A protein surface that mixes exposed hydrocarbon with charges of both signs poses a double problem. A binder must cover the nonpolar side chains while giving each polar group it buries a partner to replace the water it displaces. The largely helical site considered here was such a surface, on an MmcQ/YjbR family DNA-binding protein from Opitutaceae, and the binder was a nanobody.

The target sequence was: MAATLTLVRRLALALPEVTERLCHGTPTFYVRKKLMLRMWEDGETLVCKLPMELRDTLIDEAPDVFSTTDHYRDYPTVLINLNAVSPSVLATRITAAWREVAPAKLVAQHPTLST

The starting nanobody was: QVQLVESGGGLVQAGGSLRLSCAASGRTDYLLGVGWFRQAPGKEREIVGAISLILDTTYYADSVRGRVTISRDYAQNTVYLQMNSLKPEDTAVYYCAASKSSFPSRLLRPSGYDYWGQGTQVTVSS

In silico complex, binder last:
Amino acid sequence: MAATLTLVRRLALALPEVTERLCHGTPTFYVRKKLMLRMWEDGETLVCKLPMELRDTLIDEAPDVFSTTDHYRDYPTVLINLNAVSPSVLATRITAAWREVAPAKLVAQHPTLST
Amino acid sequence: QVQLVESGGGLVQAGGSLRLSCAASGRTDYLLGVGWFRQAPGKEREIVGAISLILDTTYYADSVRGRVTISRDYAQNTVYLQMNSLKPEDTAVYYCAASKSSFPSRLLRPSGYDYWGQGTQVTVSS
């Protein structure tokens, strides 16, 4: 939904050195040259980088919010249902995606974001 | 390594209110639940309430239901316990704890938690 993409943009673009551009026609967010988030065409699903072990735990514990597909099974990503996720949980996941993808030196420069 | 620090405890008269804070630092990405526990002298540590960090759902023990609220501040990585209508029987050391799981079966018992704060004393006088 348009308001939900607005929240994704607000949260992601507030992070150091995050930029947005289209990738295959959908909004995609990068820290420097590395993809951290990508919107699906439906405008309701966010592809979000994180470790596979954490992904599997999130899906097991909150399957209405977190999922994957056969296509993404072997990638370190989770699908977030923007219609089901709370704003605070979304903010947590977006910041963690930045920390996962950003260069270690950049993360070290922002200790409040390195958690 | 995760560190949890409680604050906000103290002495309050019966009927009063206190807000406890639990600030988390370190590798908090894998934390999926936070619980508040209390322990009065001579008693076992008991659940006060818990929150799932991936669903934002809350649980409260019957003894405090309607009098406490758990909330969180994502930006400061802090979880709060707001306690109202305090009674002398609420006197205890209050602990925050964090778990790598959000399942209720894990969050309702002390054994389900991986990290513990040092505790903060709450004393309710008559």

Residues are numbered sequentially along each chain, without an antibody numbering scheme. All structures and binding outcomes were computed, and none was measured.

In the starting model, the nanobody's CDR1 placed Tyr30 and Leu32 against target Leu54 and Leu58. In CDR2, Ile54 and Leu55 covered target Ala62, while Asp56 hydrogen-bonded to target Ser86 and Ser88. CDR3 met the acidic pair Asp60 and Glu61, and framework residues Arg72 and Tyr74 reached target Thr92 and Ala91. Each step altered the current lead, the best design to that point, and was judged against it.

The first step was p.Gly26Thr in CDR1, and predicted binding strength seemed level with that of the starting design, which was retained. Threonine, like glycine, only grazed target Thr115. Nearby, binder Arg27 gained a salt bridge to target Glu100 but also approached the like charge of Arg99, and binder Thr28 bonded to the Thr115 backbone. These effects may have offset one another.

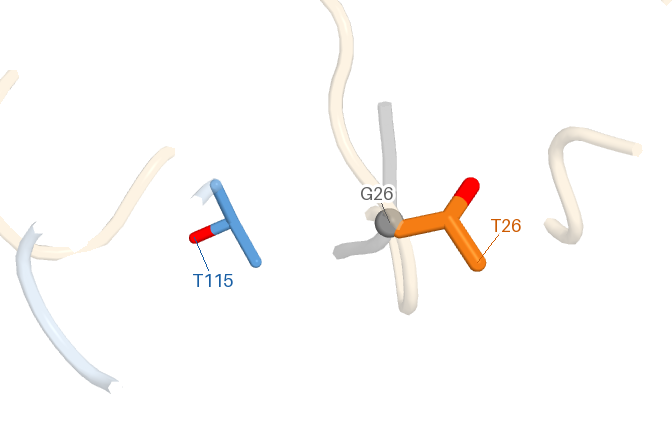
The p.Gly26Thr substitution beside target Thr115, with the old residue in gray, the new one in orange and the target in blue. The close-ups each come from a single predicted structure, whose polar contacts are dashed; the text counts only contacts that most of the models share.

The next step combined p.Arg27Tyr and p.Asp29Ser in CDR1 with p.Tyr113Met in CDR3, a predicted improvement that became the current lead. Arg27 had merely brushed target Thr115, whereas Tyr27 hydrogen-bonded to Glu100. Ser29 replaced the aspartate's salt bridge to target Arg99 with a hydrogen bond, and neither residue at position 113 made steady contact. Binder Thr28 and Asn77 also gained bonds to target Thr115, and Leu32 packed against Thr57. Neutral polar groups plausibly suited a patch where opposite charges adjoined, but no single substitution could be credited.

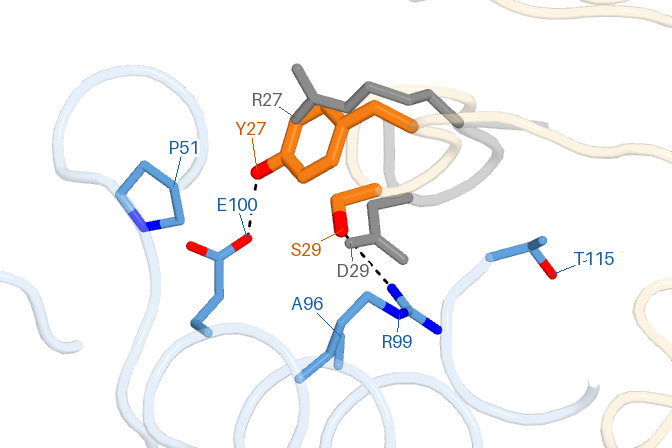
The p.Asp29Ser and p.Arg27Tyr substitutions near target Pro51, Ala96, Arg99, Glu100 and Thr115.

According to the structural model, p.Leu55Phe in CDR2 sharply decreased binding. Leucine had rested on target Ala62, but the phenylalanine variant could not be placed reliably on the target. A rigid ring may have fitted poorly where the smaller, more flexible leucine had sat.

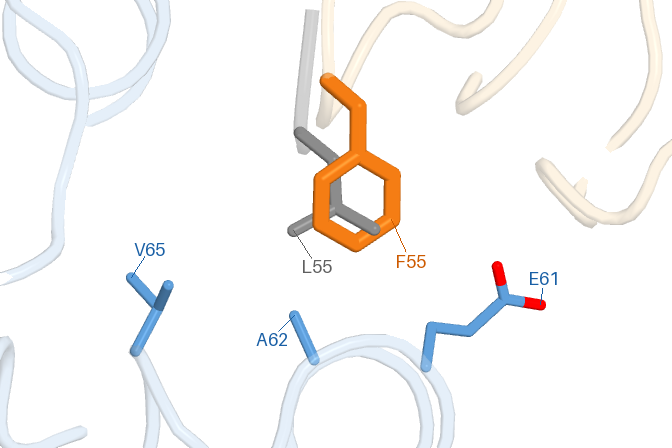
The p.Leu55Phe substitution near target Glu61, Ala62 and Val65.

For p.Gly26Asn, predicted binding was weaker than for the current lead. Glycine had lain at the margin of target Ser114 and Thr115, and asparagine found no steady partner. Binder Tyr27, Thr28 and Ser29 lost their hydrogen bonds to target Glu100, Thr115 and Arg99, although the Ser29 backbone gained one to Arg93. Since threonine had been tolerated in the starting design, the likely cause was a shift of CDR1 rather than a strict need for glycine.

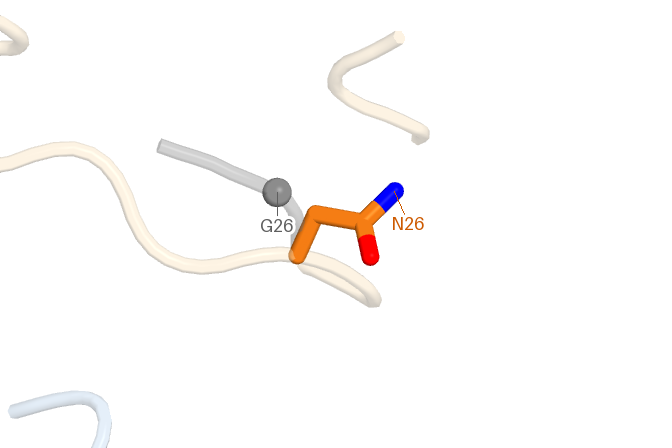
The p.Gly26Asn substitution, with no target residue near enough to be drawn.

The CDR2 substitution p.Asp56Trp was a large predicted regression. Aspartate had hydrogen-bonded to target Ser86, and the tryptophan variant yielded no dependable bound arrangement. A bulky indole was presumably a poor substitute for a compact carboxylate accepting a bond from a serine hydroxyl.

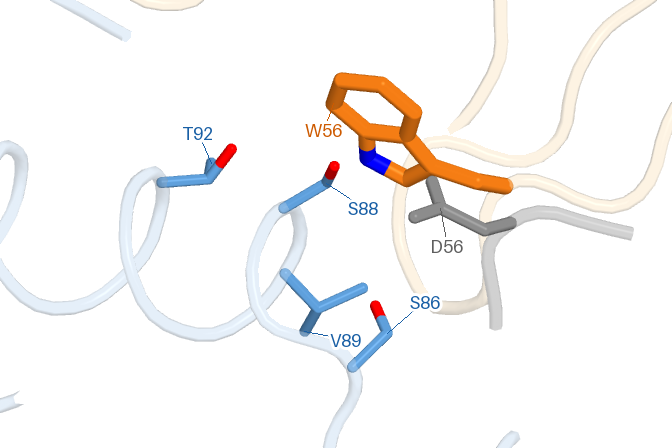
The p.Asp56Trp substitution near target Ser86, Ser88, Val89 and Thr92.

In the model, p.Lys100Arg in CDR3 left binding essentially unaffected and was not carried forward. Both side chains only skimmed target Thr57 and Glu61, so one cation replaced another without forming a salt bridge. A new bond from the binder's Ser29 backbone to target Arg93 brought no evident gain.

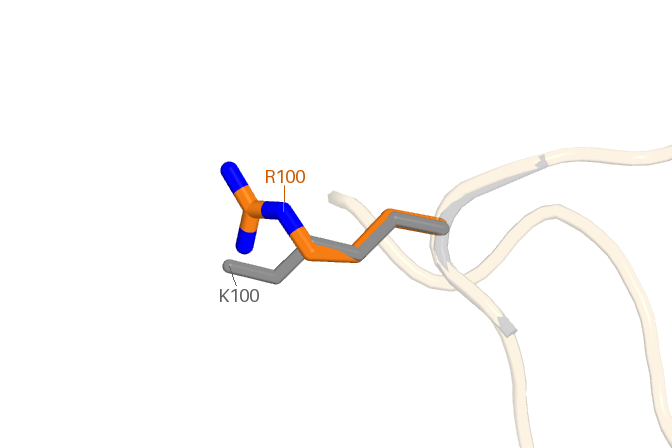
The p.Lys100Arg substitution, with no target residue within drawing range.

With p.Phe103Arg, also in CDR3, predicted binding strength rose, and this variant became the current lead. Phenylalanine had simply packed against target Glu61. Arginine kept that packing, formed salt bridges with Asp60 and Glu61, and hydrogen-bonded to the Asp60 backbone. Binder Leu32 and Tyr74 also settled against target Leu54 and Ser88. The gain probably reflected arginine's dual character, with a hydrocarbon stem for packing and a cationic tip for the carboxylates. Unlike position 100, this position engaged the acidic pair directly.

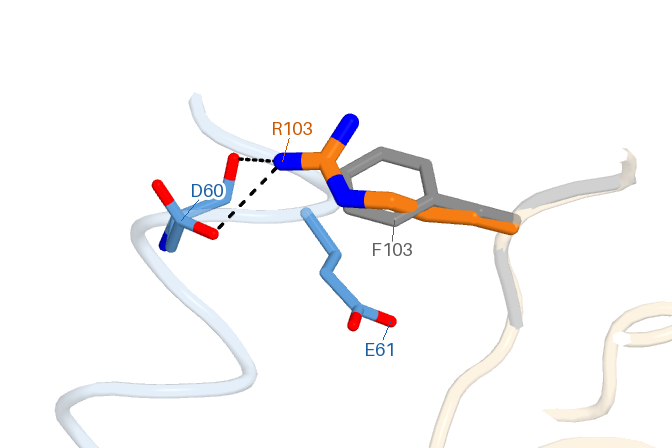
The p.Phe103Arg substitution beside target Asp60 and Glu61.

A step joining p.Thr28Val in CDR1, p.Leu53Trp in CDR2 and p.Arg103Tyr in CDR3 was predicted to fall far behind the current lead. Valine still packed on target Thr115 but lacked the hydroxyl to bond with its backbone. Tyr103 kept the Glu61 packing and the Asp60 backbone bond but gave up the salt bridges. Trp53, like leucine, scarcely reached target Val89. Added packing by binder Tyr30 and Ile54 did not compensate, and the loss could not be apportioned among the substitutions.

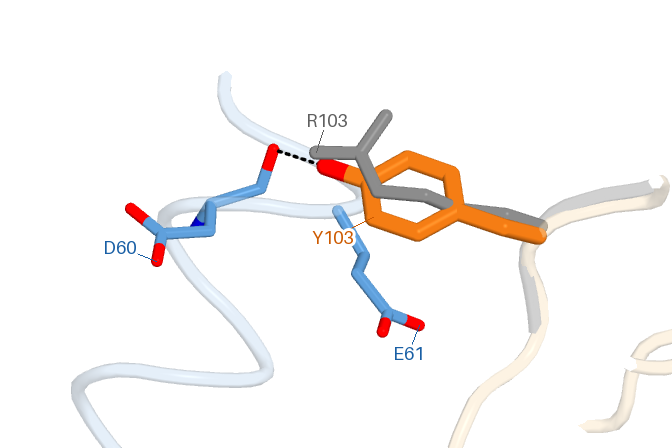
The p.Arg103Tyr substitution beside target Asp60 and Glu61.

According to the model, p.Tyr27Arg and p.Tyr30Phe in CDR1, together with p.Ser102Phe in CDR3, greatly decreased binding. No trustworthy complex emerged, so only the former contacts could be examined. Tyr27 had lain against target Arg99 and bonded to Glu100, Tyr30 had covered Pro51 and Leu54, and Ser102 had bonded to Glu61 through both backbone and side chain. A cation beside Arg99 and the loss of the serine hydroxyl were both plausible liabilities.

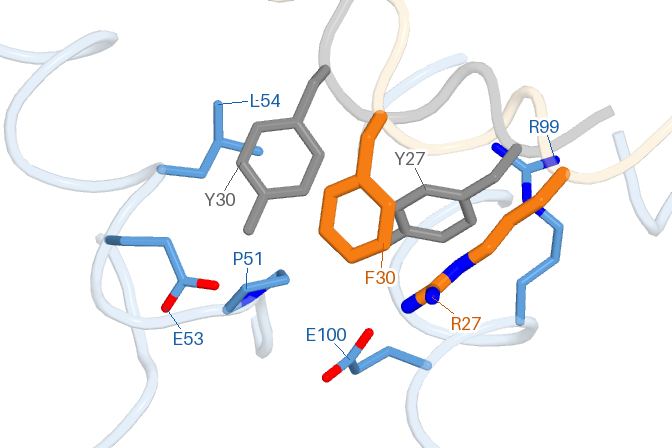
The p.Tyr30Phe and p.Tyr27Arg substitutions near target Pro51, Glu53, Leu54, Arg99 and Glu100.

For the CDR2 set p.Ile54Leu, p.Leu55Ile and p.Asp56Glu, predicted binding was lower than for the current lead. Binder Leu54 kept target Leu58 but exchanged Ala62 for Phe66, and Ile55 made no steady contact. Glu56 retained the bond to target Ser86, added one to Ser88 and packed on Val89. Although each substitution was conservative, together they uncovered Ala62, which may have outweighed the new contacts.

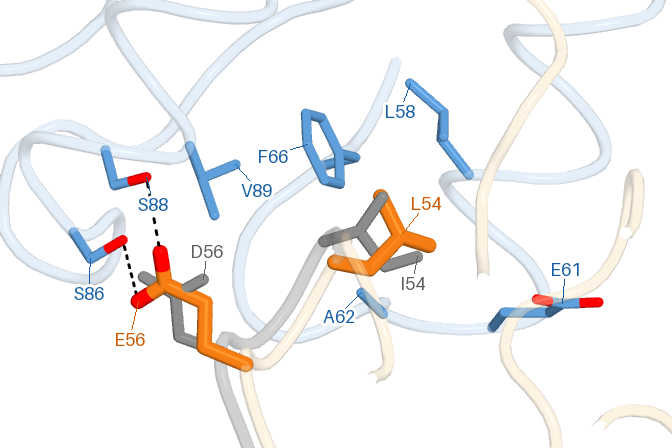
The p.Ile54Leu and p.Asp56Glu substitutions near target Leu58, Ala62, Phe66, Ser86, Ser88 and Val89.

The CDR3 substitution p.Ser101Asn was a marked regression in predicted binding. Asparagine hydrogen-bonded to target Glu61 just as serine had, but binder Arg103 lost its salt bridge to that residue. New contacts from binder Tyr30 to target Glu53 and from Ile54 to Glu61 did not offset this. The larger amide may have preserved its own bond while disturbing the arrangement around the glutamate.

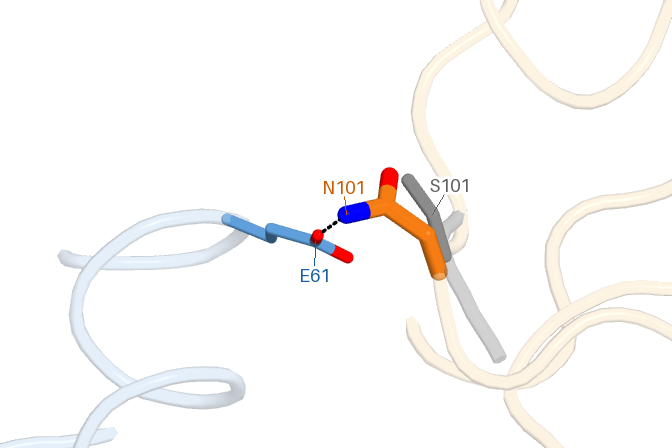
The p.Ser101Asn substitution beside target Glu61.

When p.Ser29Arg, p.Leu55Lys and p.Ser101Gly were introduced, one in each CDR, modelled binding decreased steeply. Ser29 had by then made only glancing contacts. Arg29 formed a salt bridge with target Glu100 but approached Arg99, while binder Tyr27 lost its hold on both. Lys55 stayed on target Ala62 and paired with Asp64, and Gly101 forfeited the hydrogen bond to Glu61. Binder Tyr30 moved from target Pro51 toward Glu53. Whichever substitution was responsible, new salt bridges were not enough to make up for the disruption.

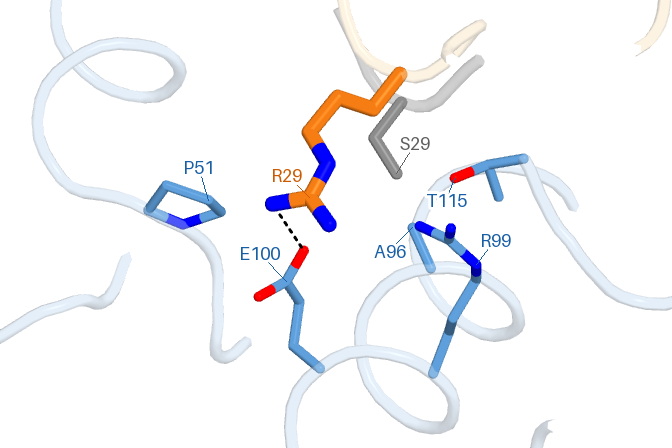
The p.Ser29Arg substitution near target Pro51, Ala96, Arg99, Glu100 and Thr115.

For p.Leu53Tyr in CDR2, predicted binding was far weaker than for the current lead. Both residues made only marginal contact with target Val89, so the contacts did not explain the result. The earlier variant with tryptophan here had also fared badly, suggesting that an aromatic ring might disturb the loop itself.

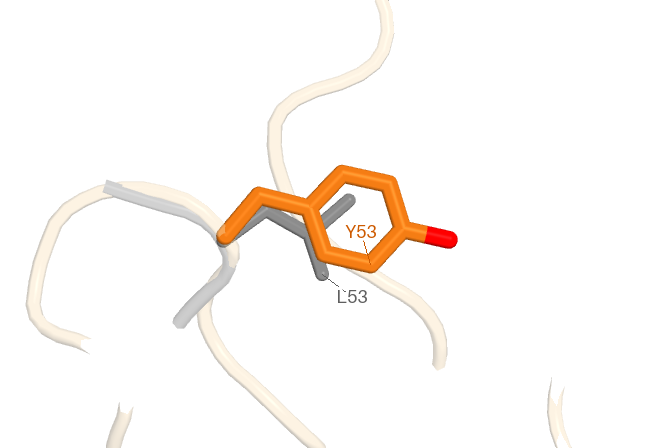
The p.Leu53Tyr substitution, with no target residue close enough to be shown.

Combining p.Leu53Tyr with p.Ile54Lys and p.Asp56Thr gave a severe predicted regression, and the model found no convincing way to seat the nanobody. Leu53 had been peripheral, but Ile54 had covered target Leu58 and Ala62, and Asp56 had bonded to Ser86. Lysine would be expected to suit that nonpolar patch poorly. However, Tyr53 alone had already been very costly, so the other effects remained uncertain.

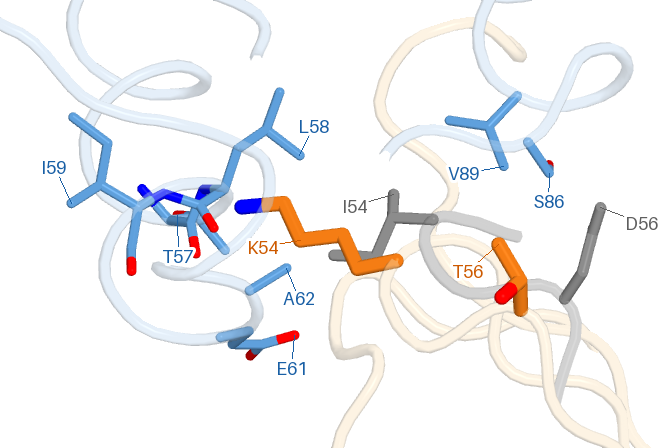
The p.Ile54Lys and p.Asp56Thr substitutions, laid onto the earlier design's pose, near target Leu58, Glu61, Ala62, Ser86 and Val89.

According to the model, p.Tyr30Phe on its own left binding about the same, and tyrosine was retained. Phenylalanine kept the packing on target Pro51 and Leu54 and added Glu53. Elsewhere, binder Arg72 gained a bond to target Ser88, while Tyr27 and Tyr74 lost packing on Arg99 and Ser88. The ring thus appeared to matter more than its hydroxyl, and the earlier failure of the combination containing Phe30 probably involved its other substitutions.

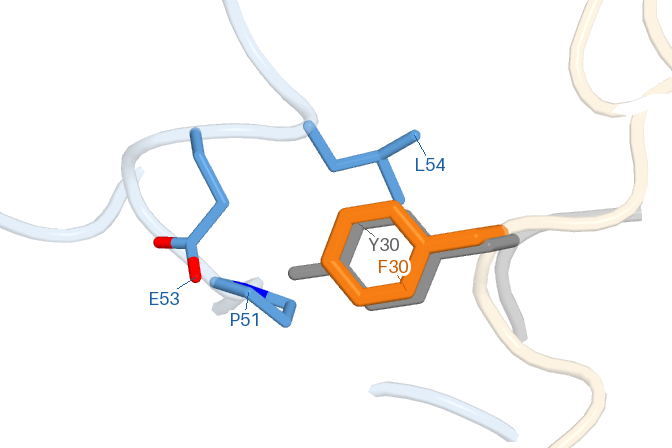
The p.Tyr30Phe substitution near target Pro51, Glu53 and Leu54.

With p.Ser29Thr in CDR1, predicted binding strength was higher, and the variant became the current lead. Serine had sat loosely among target Leu54, Arg93, Ala96, Arg99 and Glu100. Threonine packed against Pro51, and its backbone hydrogen-bonded to Arg93. That bond had appeared in earlier variants without a net benefit, so the added methyl group, filling space without adding charge, was the likelier source of the gain.

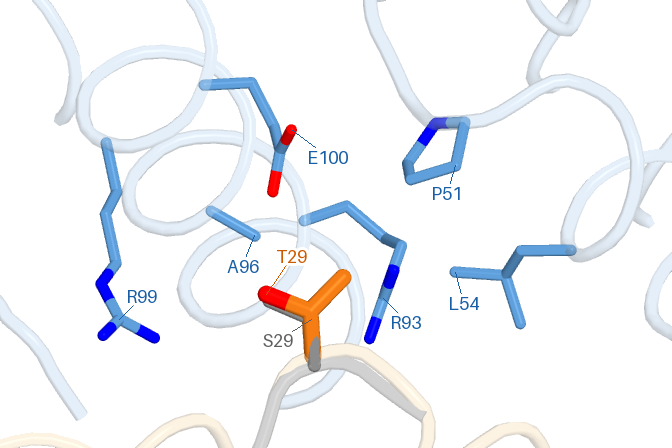
The p.Ser29Thr substitution near target Pro51, Leu54, Arg93, Ala96, Arg99 and Glu100.

This design was the best overall, with a confidently modelled interface and much stronger predicted binding than the start. It carried p.Arg27Tyr, p.Asp29Thr (by way of serine), p.Phe103Arg and p.Tyr113Met.

Its sequence was: QVQLVESGGGLVQAGGSLRLSCAASGYTTYLLGVGWFRQAPGKEREIVGAISLILDTTYYADSVRGRVTISRDYAQNTVYLQMNSLKPEDTAVYYCAASKSSRPSRLLRPSGMDYWGQGTQVTVSS

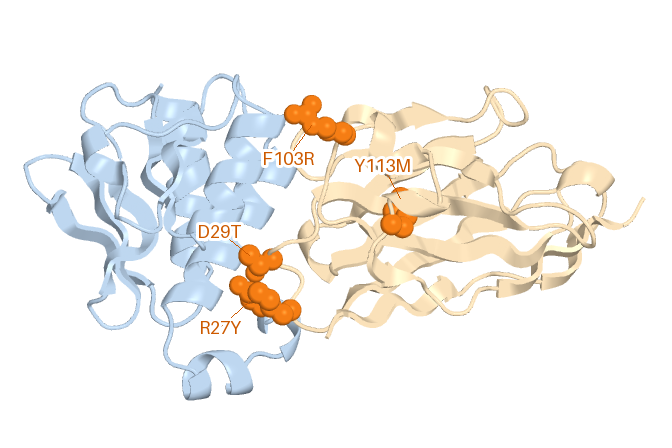
The whole final complex, with the target in pale blue, the binder in pale orange and the side chains that differ from the start as orange spheres.

The predictions favored a binder that matched each part of this site separately. At target Asp60 and Glu61, they favored arginine at binder position 103, supported by small hydroxyl-bearing serines at 101 and 102. Over target Pro51, Leu54, Leu58, Ala62 and Phe66, the preferred cover was an aromatic ring at 30 with aliphatic Leu32, Ile54 and Leu55, flanked by Asp56 bonding to target Ser86 and Ser88. Along target Arg93, Arg99, Glu100 and Thr115, the best design used neutral hydrogen-bonding residues, Tyr27, Thr28 and Thr29, with framework Arg72, Tyr74 and Asn77 completing the interface. The predictions argued against aromatic bulk at 53, 55 or 56, against asparagine at 26 or 101 and, less directly, against positive charge near target Arg99. They favored new contacts that left the neighboring ones intact.